The starting design is a 92-residue minibinder with three helices, set against a phosphoribosyltransferase domain-containing protein from unclassified Flavobacteriaceae.

Target sequence: MKDMKNYHFTIDEMHEALINIKKQINKTEWFPEQILSVNRGGCVPGVYLSHAINVPHKVLDVQLRYDNNNPNLEVLRKSIISSSNILIIDDINDTGATFEFIKKSYDSRVTNIRYAALIDNISSSFKVNFRGKKIDKSLDSTWIIFPWEKEMG

Starting design: QASASGMSITELLIALYRLRKQKRAIFKRNRKKGGGASEAARPGLSPREREEVEFASLDPEGKKAVEKLRKLIKELKAILEKKLAKEEKASQ

Computed backbone of the complex, before any changes:
């Protein structure tokens, strides 16, 4: 049995990733009016980005519903009503499943939603618009551990 | 021209998106005419602050057009919020 390697993603690496995302946004004519971070892992980079570009932030709670009825899309629907340029951010675009679920929940004709990830697995089924760092899990099975995921004692 | 209160949530969302696009187009044309909108793109401004800087740089006709769009957007948002709240209660 092979042990998977762990890669400890640092706070400094997160800052570099967010700078890259900010630069990519600034090269476009699209600018977010609202940031929605995917709960929980997206919340840390989402709050940092919110302060860095002075854009309001809310949490999108669409993960980890064991009974299948509790992904809460109310924040997204309300955000579409209040804004058209919405940035959805997560810590990693791994398989693309979370982003695909979100994208299938709305009609793209009613909003200008774009997606960002600190780490973008290029073998993911979902293509984000902005990324901090690329990885390729088809070549490297390393597990990313984010600084907020370290055990406390 | 149907009554906004009789429109579906999807129809209202499409209408809202189009009004926002029209508002953005006014600001974009003003920037191309050499308006002061380059200062509105400065880091540190919130989206609301950025829009107010761009609004101040519009001529009177542009200001009137944006004010009309803001009013329509506010009305559509209010209708959508009521419909969304009603739908959420019906699904509980």
């Amino acid at each position: 049995m092979k042990d998977m390697k762990n890669y400890h993603f640092t706070i400094d690496e997160m800052h570099e990733a967010l700078i890259n995302i900010k630069k990519q946004i600034n090269k476009t004519e699209w600018f977010p009016e609202q940031i929605l971070s995917v709960n929980r892992g997206g919340c840390v980079p989402g709050v940092y980005l919110s302060h860095a570009i002075n854009v309001p932030h809310k949490v999108l709670d669409v993960q980890l519903r064991y009974d299948n009825n509790n992904p809460n899309l109310e924040v997204l629907r309300k955000s579409i009503i209040s804004s058209s340029n919405i940035l959805i951010i997560d810590d990693i675009n791994d398989t693309g499943a979370t982003f695909e679920f979100i994208k299938k929940s709305y009609d793209s004709r009613v909003t200008n939603i774009r997606y960002a990830a600190l780490i973008d697995n290029i073998s993911s089924s979902f293509k984000v618009n902005f990324r901090g760092k690329k990885i390729d899990k088809s070549l490297d099975s390393t597990w990313i551990i984010f600084p907020w995921e370290k055990e406390m004692g | 021209q149907a009554s906004a209160s009789g429109m579906s949530i999807t129809e209202l969302l499409i209408a809202l998106y189009r009004l926002r696009k029209q508002k953005r187009a006014i600001f974009k044309r003003n920037r191309k005419k050499g308006g002061g909108a380059s200062e509105a793109a400065r880091p540190g401004l919130s989206p609301r602050e950025r829009e107010e800087v761009e609004f101040a740089s519009l001529d009177p006709e542009g200001k009137k057009a944006v004010e009309k769009l803001r009013k329509l957007i506010k009305e559509l948002k209010a209708i959508l919020e009521k419909k969304l709240a009603k739908e959420e209660k019906a699904s509980q």

The binder's first and third helices flank the target's Ile81, and the first also reaches the target loops around Ser84 and Val110. The second helix and the loop before it lie near target Phe31 and Asn54. All structures and binding changes here come from a computer model, not from measurement.

What do Leu16→Asp and Glu49→Tyr do to the binder? Leu16 rests against target Ile81, while Glu49 grazes target Asn54. The pair is predicted to be very harmful, leaving no reliable binding arrangement. A charge beside a hydrophobic isoleucine is a plausible cause, though neither swap is tested alone.

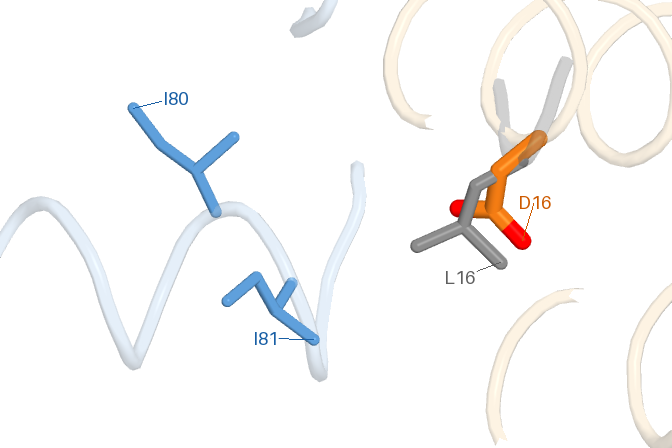
Leu16→Asp near target Ile80 and Ile81, with the old side chain gray, the new one orange and target residues blue. Only one of the repeated predictions is pictured each time, with dashes for its possible hydrogen bonds; only those that persist from model to model count as bonds in the text.

How does Ile14→Val fare? The isoleucine only brushes target Arg109 and Val110. This swap is predicted to be helpful, and it joins the best design so far. Valine settles against target Val110, and binder Lys77 gains a hydrogen bond to the backbone of target Ser82, although a few other contacts fade. The smaller side chain may let the helix seat more comfortably.

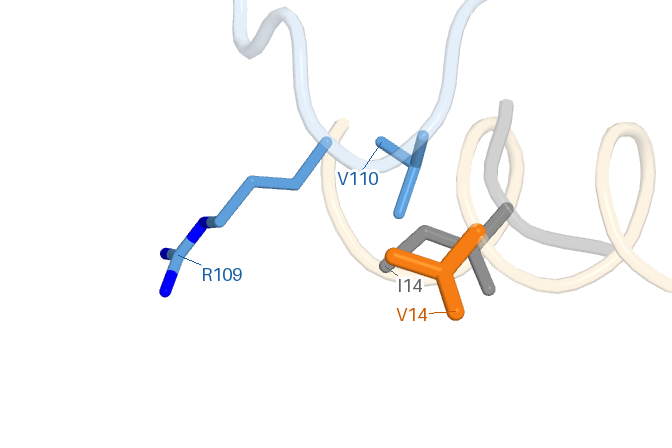
Ile14→Val beside target Arg109 and Val110.

What comes of Leu13→Ile, Tyr17→Gln, Leu45→Tyr and Leu84→Glu? Tyr17 lies on target Val110 and Thr111, and Leu84 on target Ile81. Leu13 skims target Ile80 and Ile81, and Leu45 skims target Ile53 and Asn54. The variant is predicted to be harmful and is dropped. Ile13 meets target Ile80, but Gln17 hardly reaches the target, and polar bonds from binder Arg24, Lys77 and Glu87 disappear. Losing the ring's broad surface may contribute.

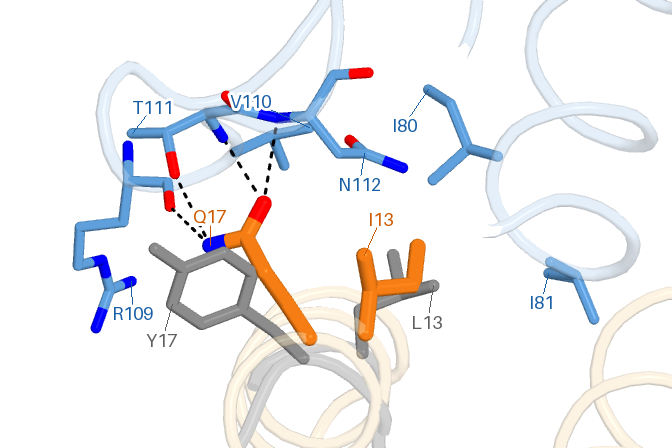
Tyr17→Gln and Leu13→Ile with target Ile80, Ile81 and Arg109 to Asn112.

What happens with Arg42→Met and Pro43→Gly? Neither loop residue has a lasting contact with the target. Together the swaps are predicted to be helpful, and both are kept. The new residues make no steady contact either, but binder Glu39 now meets target Asn26, and binder Leu16 returns to target Ile81. The effect seems indirect, perhaps through a more flexible loop.

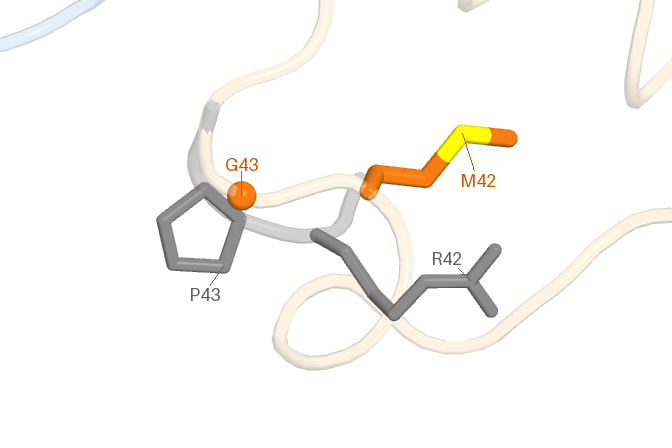
Arg42→Met and Pro43→Gly, with no target residue near enough to draw.

How about Tyr17→Phe, Leu45→Tyr, Glu81→Asp and Glu88→Tyr? Tyr17 covers target Val110 and Thr111, Leu45 and Glu81 make glancing contacts, and Glu88 sits near the like-charged target Glu74. This combination is predicted to be severely harmful. The model cannot place the binder with confidence, so no contacts reveal which swap is responsible.

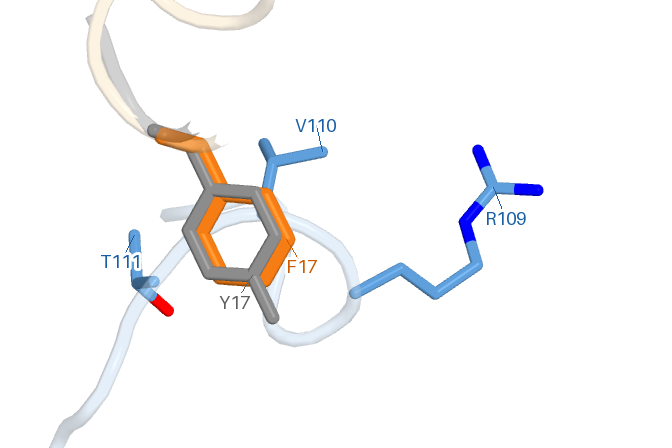
Tyr17→Phe near target Arg109, Val110 and Thr111, with the variant laid onto the earlier design's pose.

Where do Arg24→Phe and Glu39→Leu lead? Arg24 hydrogen-bonds to target Ser84, and Glu39 leans on target Asn26. Making both swaps is predicted to be harmful. Phe24 only grazes the target, Leu39 loses touch, and the salt bridge from binder Lys28 to target Glu29 goes. These polar surroundings probably offer little to hydrophobic side chains.

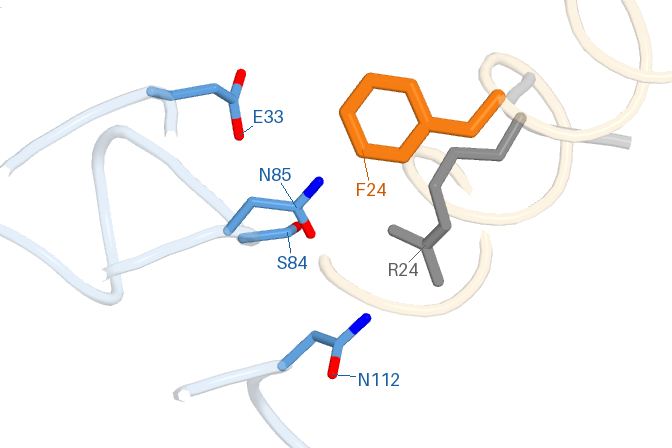
Arg24→Phe with target Glu33, Ser84, Asn85 and Asn112.

What follows from Arg20→Ser, Ser46→Ala, Glu49→Asp and Glu81→Asp? Arg20 hydrogen-bonds to the backbone of target Ile80, Ile81 and Ser83, while the other three touch only lightly. The set is predicted to be very harmful, and no dependable pose emerges. Serine is too short to span arginine's partners, making that swap the likeliest suspect.

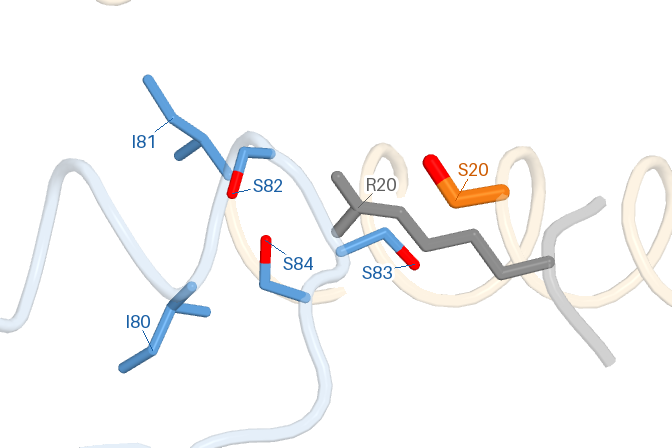
Arg20→Ser beside target Ile80 to Ser84.

What is the effect of Tyr17→Asp with Glu88→Ala? The tyrosine sits on target Val110 and Thr111, and the glutamate faces target Glu74. The result is predicted to be strongly harmful. Asp17 hydrogen-bonds to target Asn112 but gives up the ring's packing, and Ala88 has no steady partner. Removing a likely repulsion apparently cannot offset the losses.

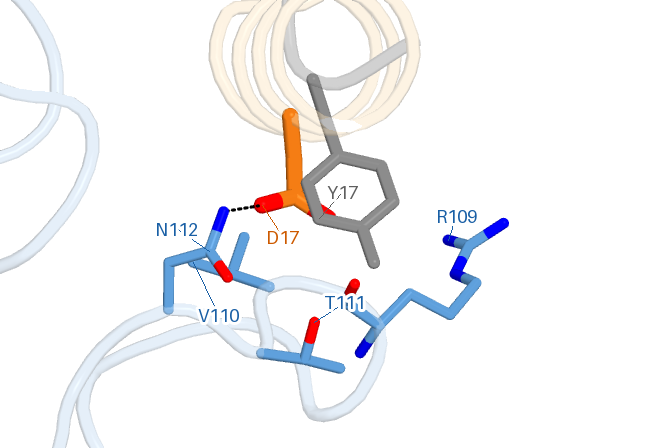
Tyr17→Asp with target Arg109 to Asn112.

How do Leu45→Ser, Ser46→Asp, Arg50→His and Glu88→Asp play out? The first two positions brush target Asn54, Arg50 lies against target Phe31, and Glu88 is near target Glu74. The change is predicted to be highly harmful, with the binder's placement left uncertain. Histidine may fall short of the phenylalanine, and Asp88 retains the negative charge, but the cause is unresolved.

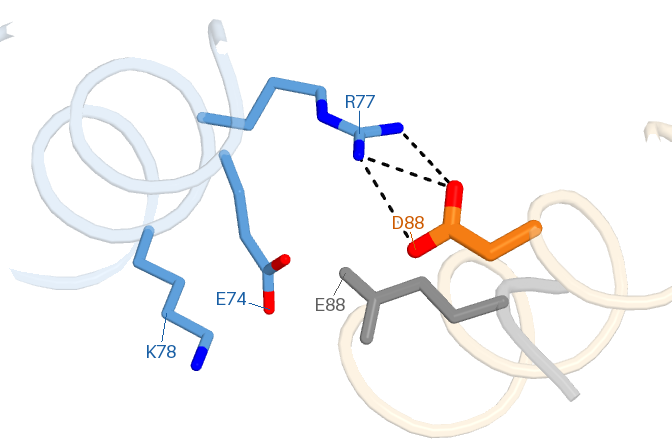
Glu88→Asp near target Glu74, Arg77 and Lys78.

What does Arg20→Gln do by itself? Arginine bonds to the backbone of target Ile80, Ile81 and Ser83, and packs against Ser83 and Ser84. This single swap is predicted to be very harmful. Glutamine hydrogen-bonds to target Ser84 instead, abandoning those backbone bonds. A target helix ends here, and such ends expose carbonyl oxygens, which likely favor arginine's reach, positive charge and multiple hydrogen-bond donors.

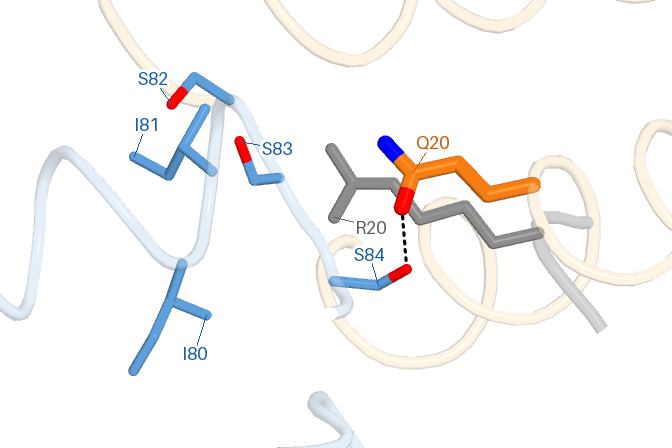
Arg20→Gln beside target Ile80 to Ser84.

What about Leu13→Met, Tyr17→Asn, Arg20→His and Lys77→Gln? Leu13 skims the target, Tyr17 covers target Val110 and Thr111, and Arg20 and Lys77 bond to the backbone around that helix end. The variant is predicted to be greatly harmful. Met13 gains packing, and Asn17 and Gln77 both find backbone partners, but His20 merely rests on target Ser84. The missing arginine bonds probably outweigh the gains.

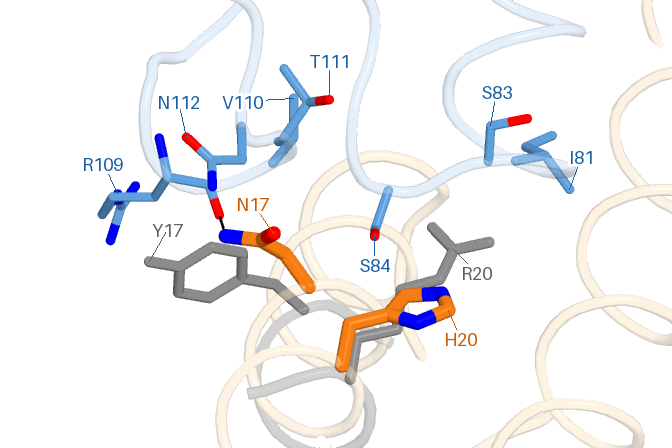
Arg20→His and Tyr17→Asn with target Ile81, Ser83, Ser84 and Arg109 to Asn112.

How does the design respond to Pro47→Asp and Glu87→Asp? Pro47 nestles against target Glu33, Val55 and Pro56, and Glu87 forms a salt bridge with target Arg77. These swaps are predicted to be severely harmful, and the model settles on no clear pose. Asp47 would bring a negative charge to a partly hydrophobic, partly acidic patch, while Asp87 may be too short for the bridge.

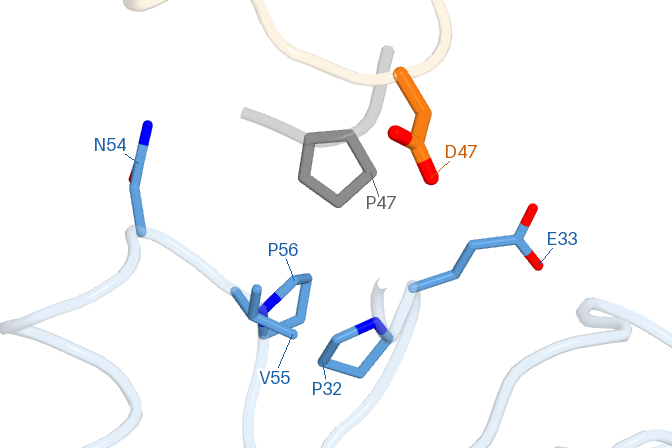
Pro47→Asp near target Pro32, Glu33, Asn54, Val55 and Pro56.

What do Leu45→Val and Glu87→Ala bring? Leu45 grazes target Ile53 and Asn54, and Glu87 pairs with target Arg77. The outcome is predicted to be very harmful. Valine touches as lightly as leucine did, whereas alanine loses contact and binder Arg20 shifts its bonding. The broken salt bridge is the more likely explanation.

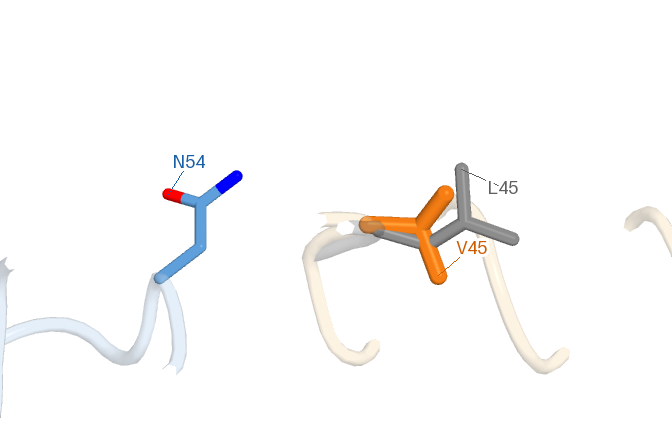
Leu45→Val beside target Asn54.

And Leu80→Thr with Glu87→Asp? Leu80 presses on target Ile81, while Glu87 bridges to target Arg77. This pairing is predicted to be harmful. Threonine still meets the isoleucine, but aspartate holds no steady contact. Keeping the charge seems insufficient without glutamate's length, although the threonine may share the cost.

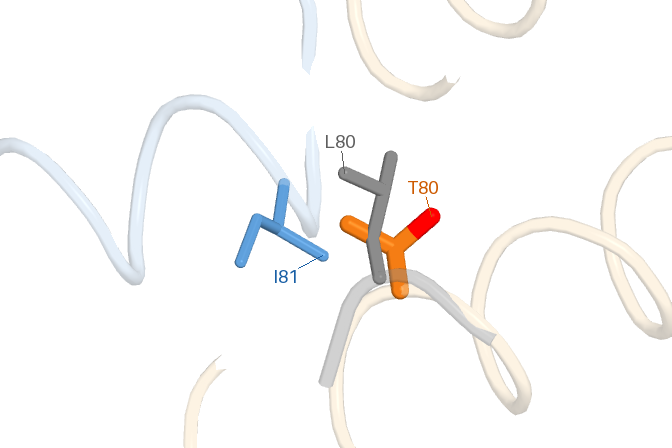
Leu80→Thr against target Ile81.

What results from Tyr17→Asn and Lys28→Trp? Tyr17 lies across target Val110 and Thr111, and Lys28 forms a salt bridge with target Glu29. The variant is predicted to be strongly harmful. Asn17 adds backbone bonds to target Arg109 and Thr111, and Trp28 lies along target Lys27 to Glu29. However, binder Arg20 loses its bonds to target Ile80 and Ile81, suggesting that the new contacts come at the expense of more valuable ones.

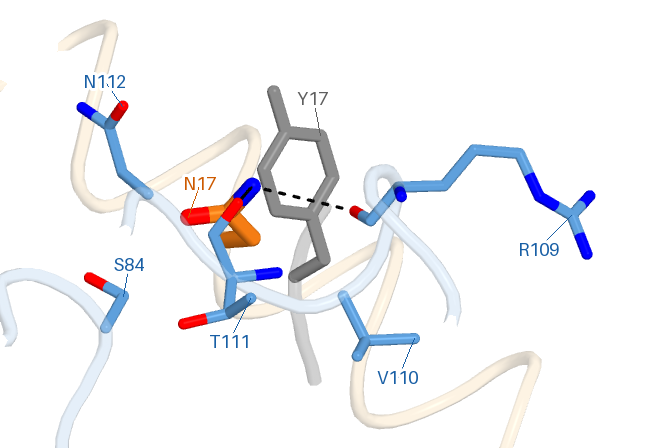
Tyr17→Asn with target Ser84 and Arg109 to Asn112.

How do Arg20→His and Lys77→Gln fare as a pair? Arg20 bonds to the backbone of target Ile80, Ile81 and Ser83, and Lys77 to that of target Ser82. Replacing both is predicted to be very harmful, and the docking becomes unreliable. The two swaps are not separated here, but Arg20→Gln alone is costly, which points toward the loss of arginine.

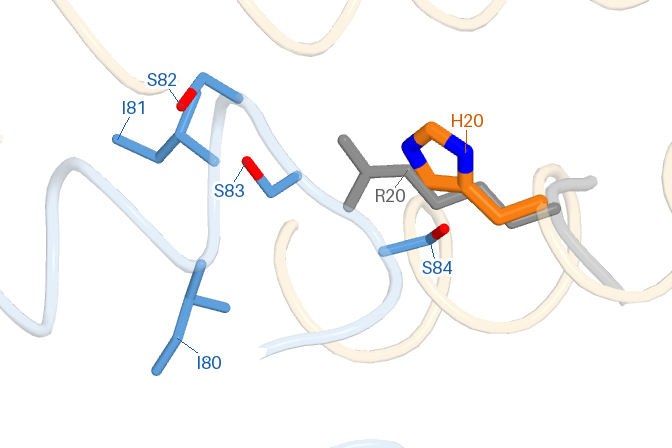
Arg20→His beside target Ile80 to Ser84.

What comes of Glu49→Lys, Arg50→Thr, Glu87→Tyr and Glu88→Gln? In order, the old residues brush target Asn54, lean on target Phe31, pair with target Arg77 and face target Glu74. The set is predicted to be highly harmful. The binder adopts a different pose, with Tyr87 on target Tyr106 and Asp107, Gln88 bonded to target Arg77, and positions 49 and 50 out of contact. Removing holds at both ends of the interface may allow the shift.

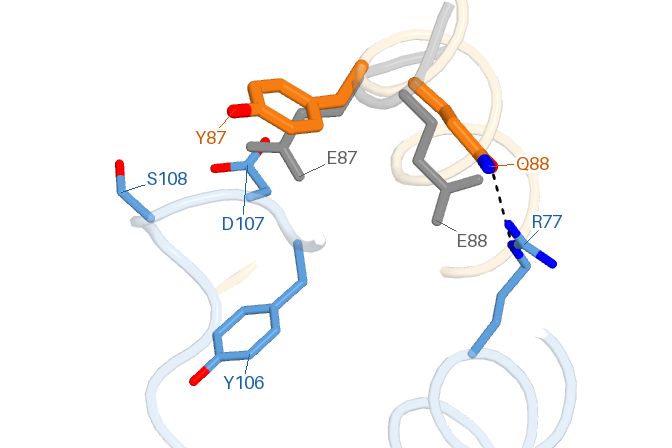
Glu88→Gln and Glu87→Tyr with target Arg77, Tyr106, Asp107 and Ser108, the old binder laid onto the new pose.

What happens with Glu39→Gln, Leu45→Tyr, Lys77→Gln and Glu88→Ile? Glu39 touches target Asn26, Leu45 skims target Ile53 and Asn54, Lys77 bonds to the backbone of target Ser82, and Glu88 sits near target Glu74. This variant is predicted to be helpful, and all four swaps are kept. Gln39 hydrogen-bonds to the backbone of target Ile25, Thr28 and Trp30, and packs against Asn26 and Phe31. Its amide can donate hydrogen bonds, which a charged glutamate cannot. Ile88 rests on target Glu74 without repulsion, Gln77 bonds to the backbone of target Ile81, and Tyr45 still touches lightly. The swaps at 39 and 88 offer plausible reasons, but none is isolated.

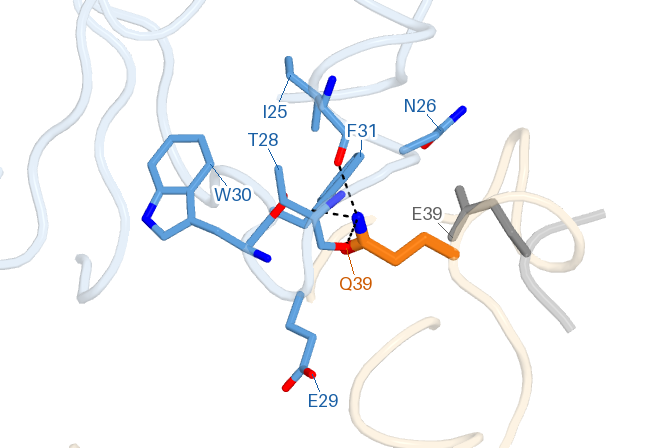
Glu39→Gln with target Ile25, Asn26 and Thr28 to Phe31.

That variant is the best overall, predicted to bind far better than the start, with a confidently modelled interface. It carries Ile14→Val, Glu39→Gln, Arg42→Met, Pro43→Gly, Leu45→Tyr, Lys77→Gln and Glu88→Ile.

Final design: QASASGMSITELLVALYRLRKQKRAIFKRNRKKGGGASQAAMGGYSPREREEVEFASLDPEGKKAVEKLRKLIKELQAILEKKLAKEIKASQ

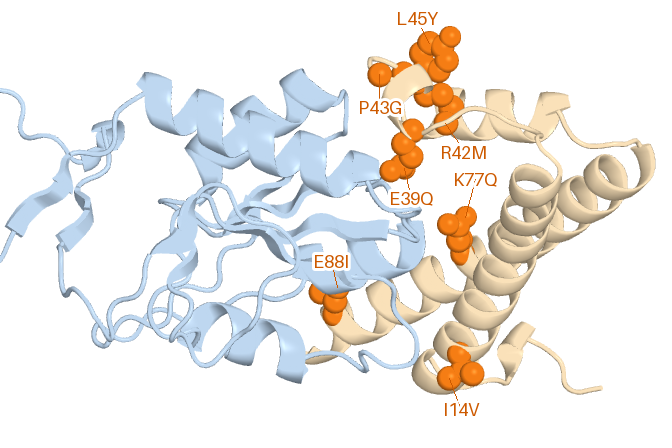
The whole final complex, with the target pale blue, the binder pale orange and side chains that differ from the start as orange spheres.

So what does this target want from a binder? The predictions most clearly favor arginine at binder position 20, bonding to the backbone where the target's helix ends, and valine over isoleucine at 14. With less certainty, since these swaps come in groups, they favor tyrosine at 17 over target Val110, glutamate at 87 to reach target Arg77, and proline at 47 against target Val55 and Pro56. Leucines around target Ile81, arginines at 24 and 50, glutamine at 39 and an uncharged residue at 88 complete the favored pattern. The predictions argue against shortening the side chains at 20 or 87, putting acids against hydrophobic patches, and gaining peripheral contacts at the cost of Arg20's backbone bonds.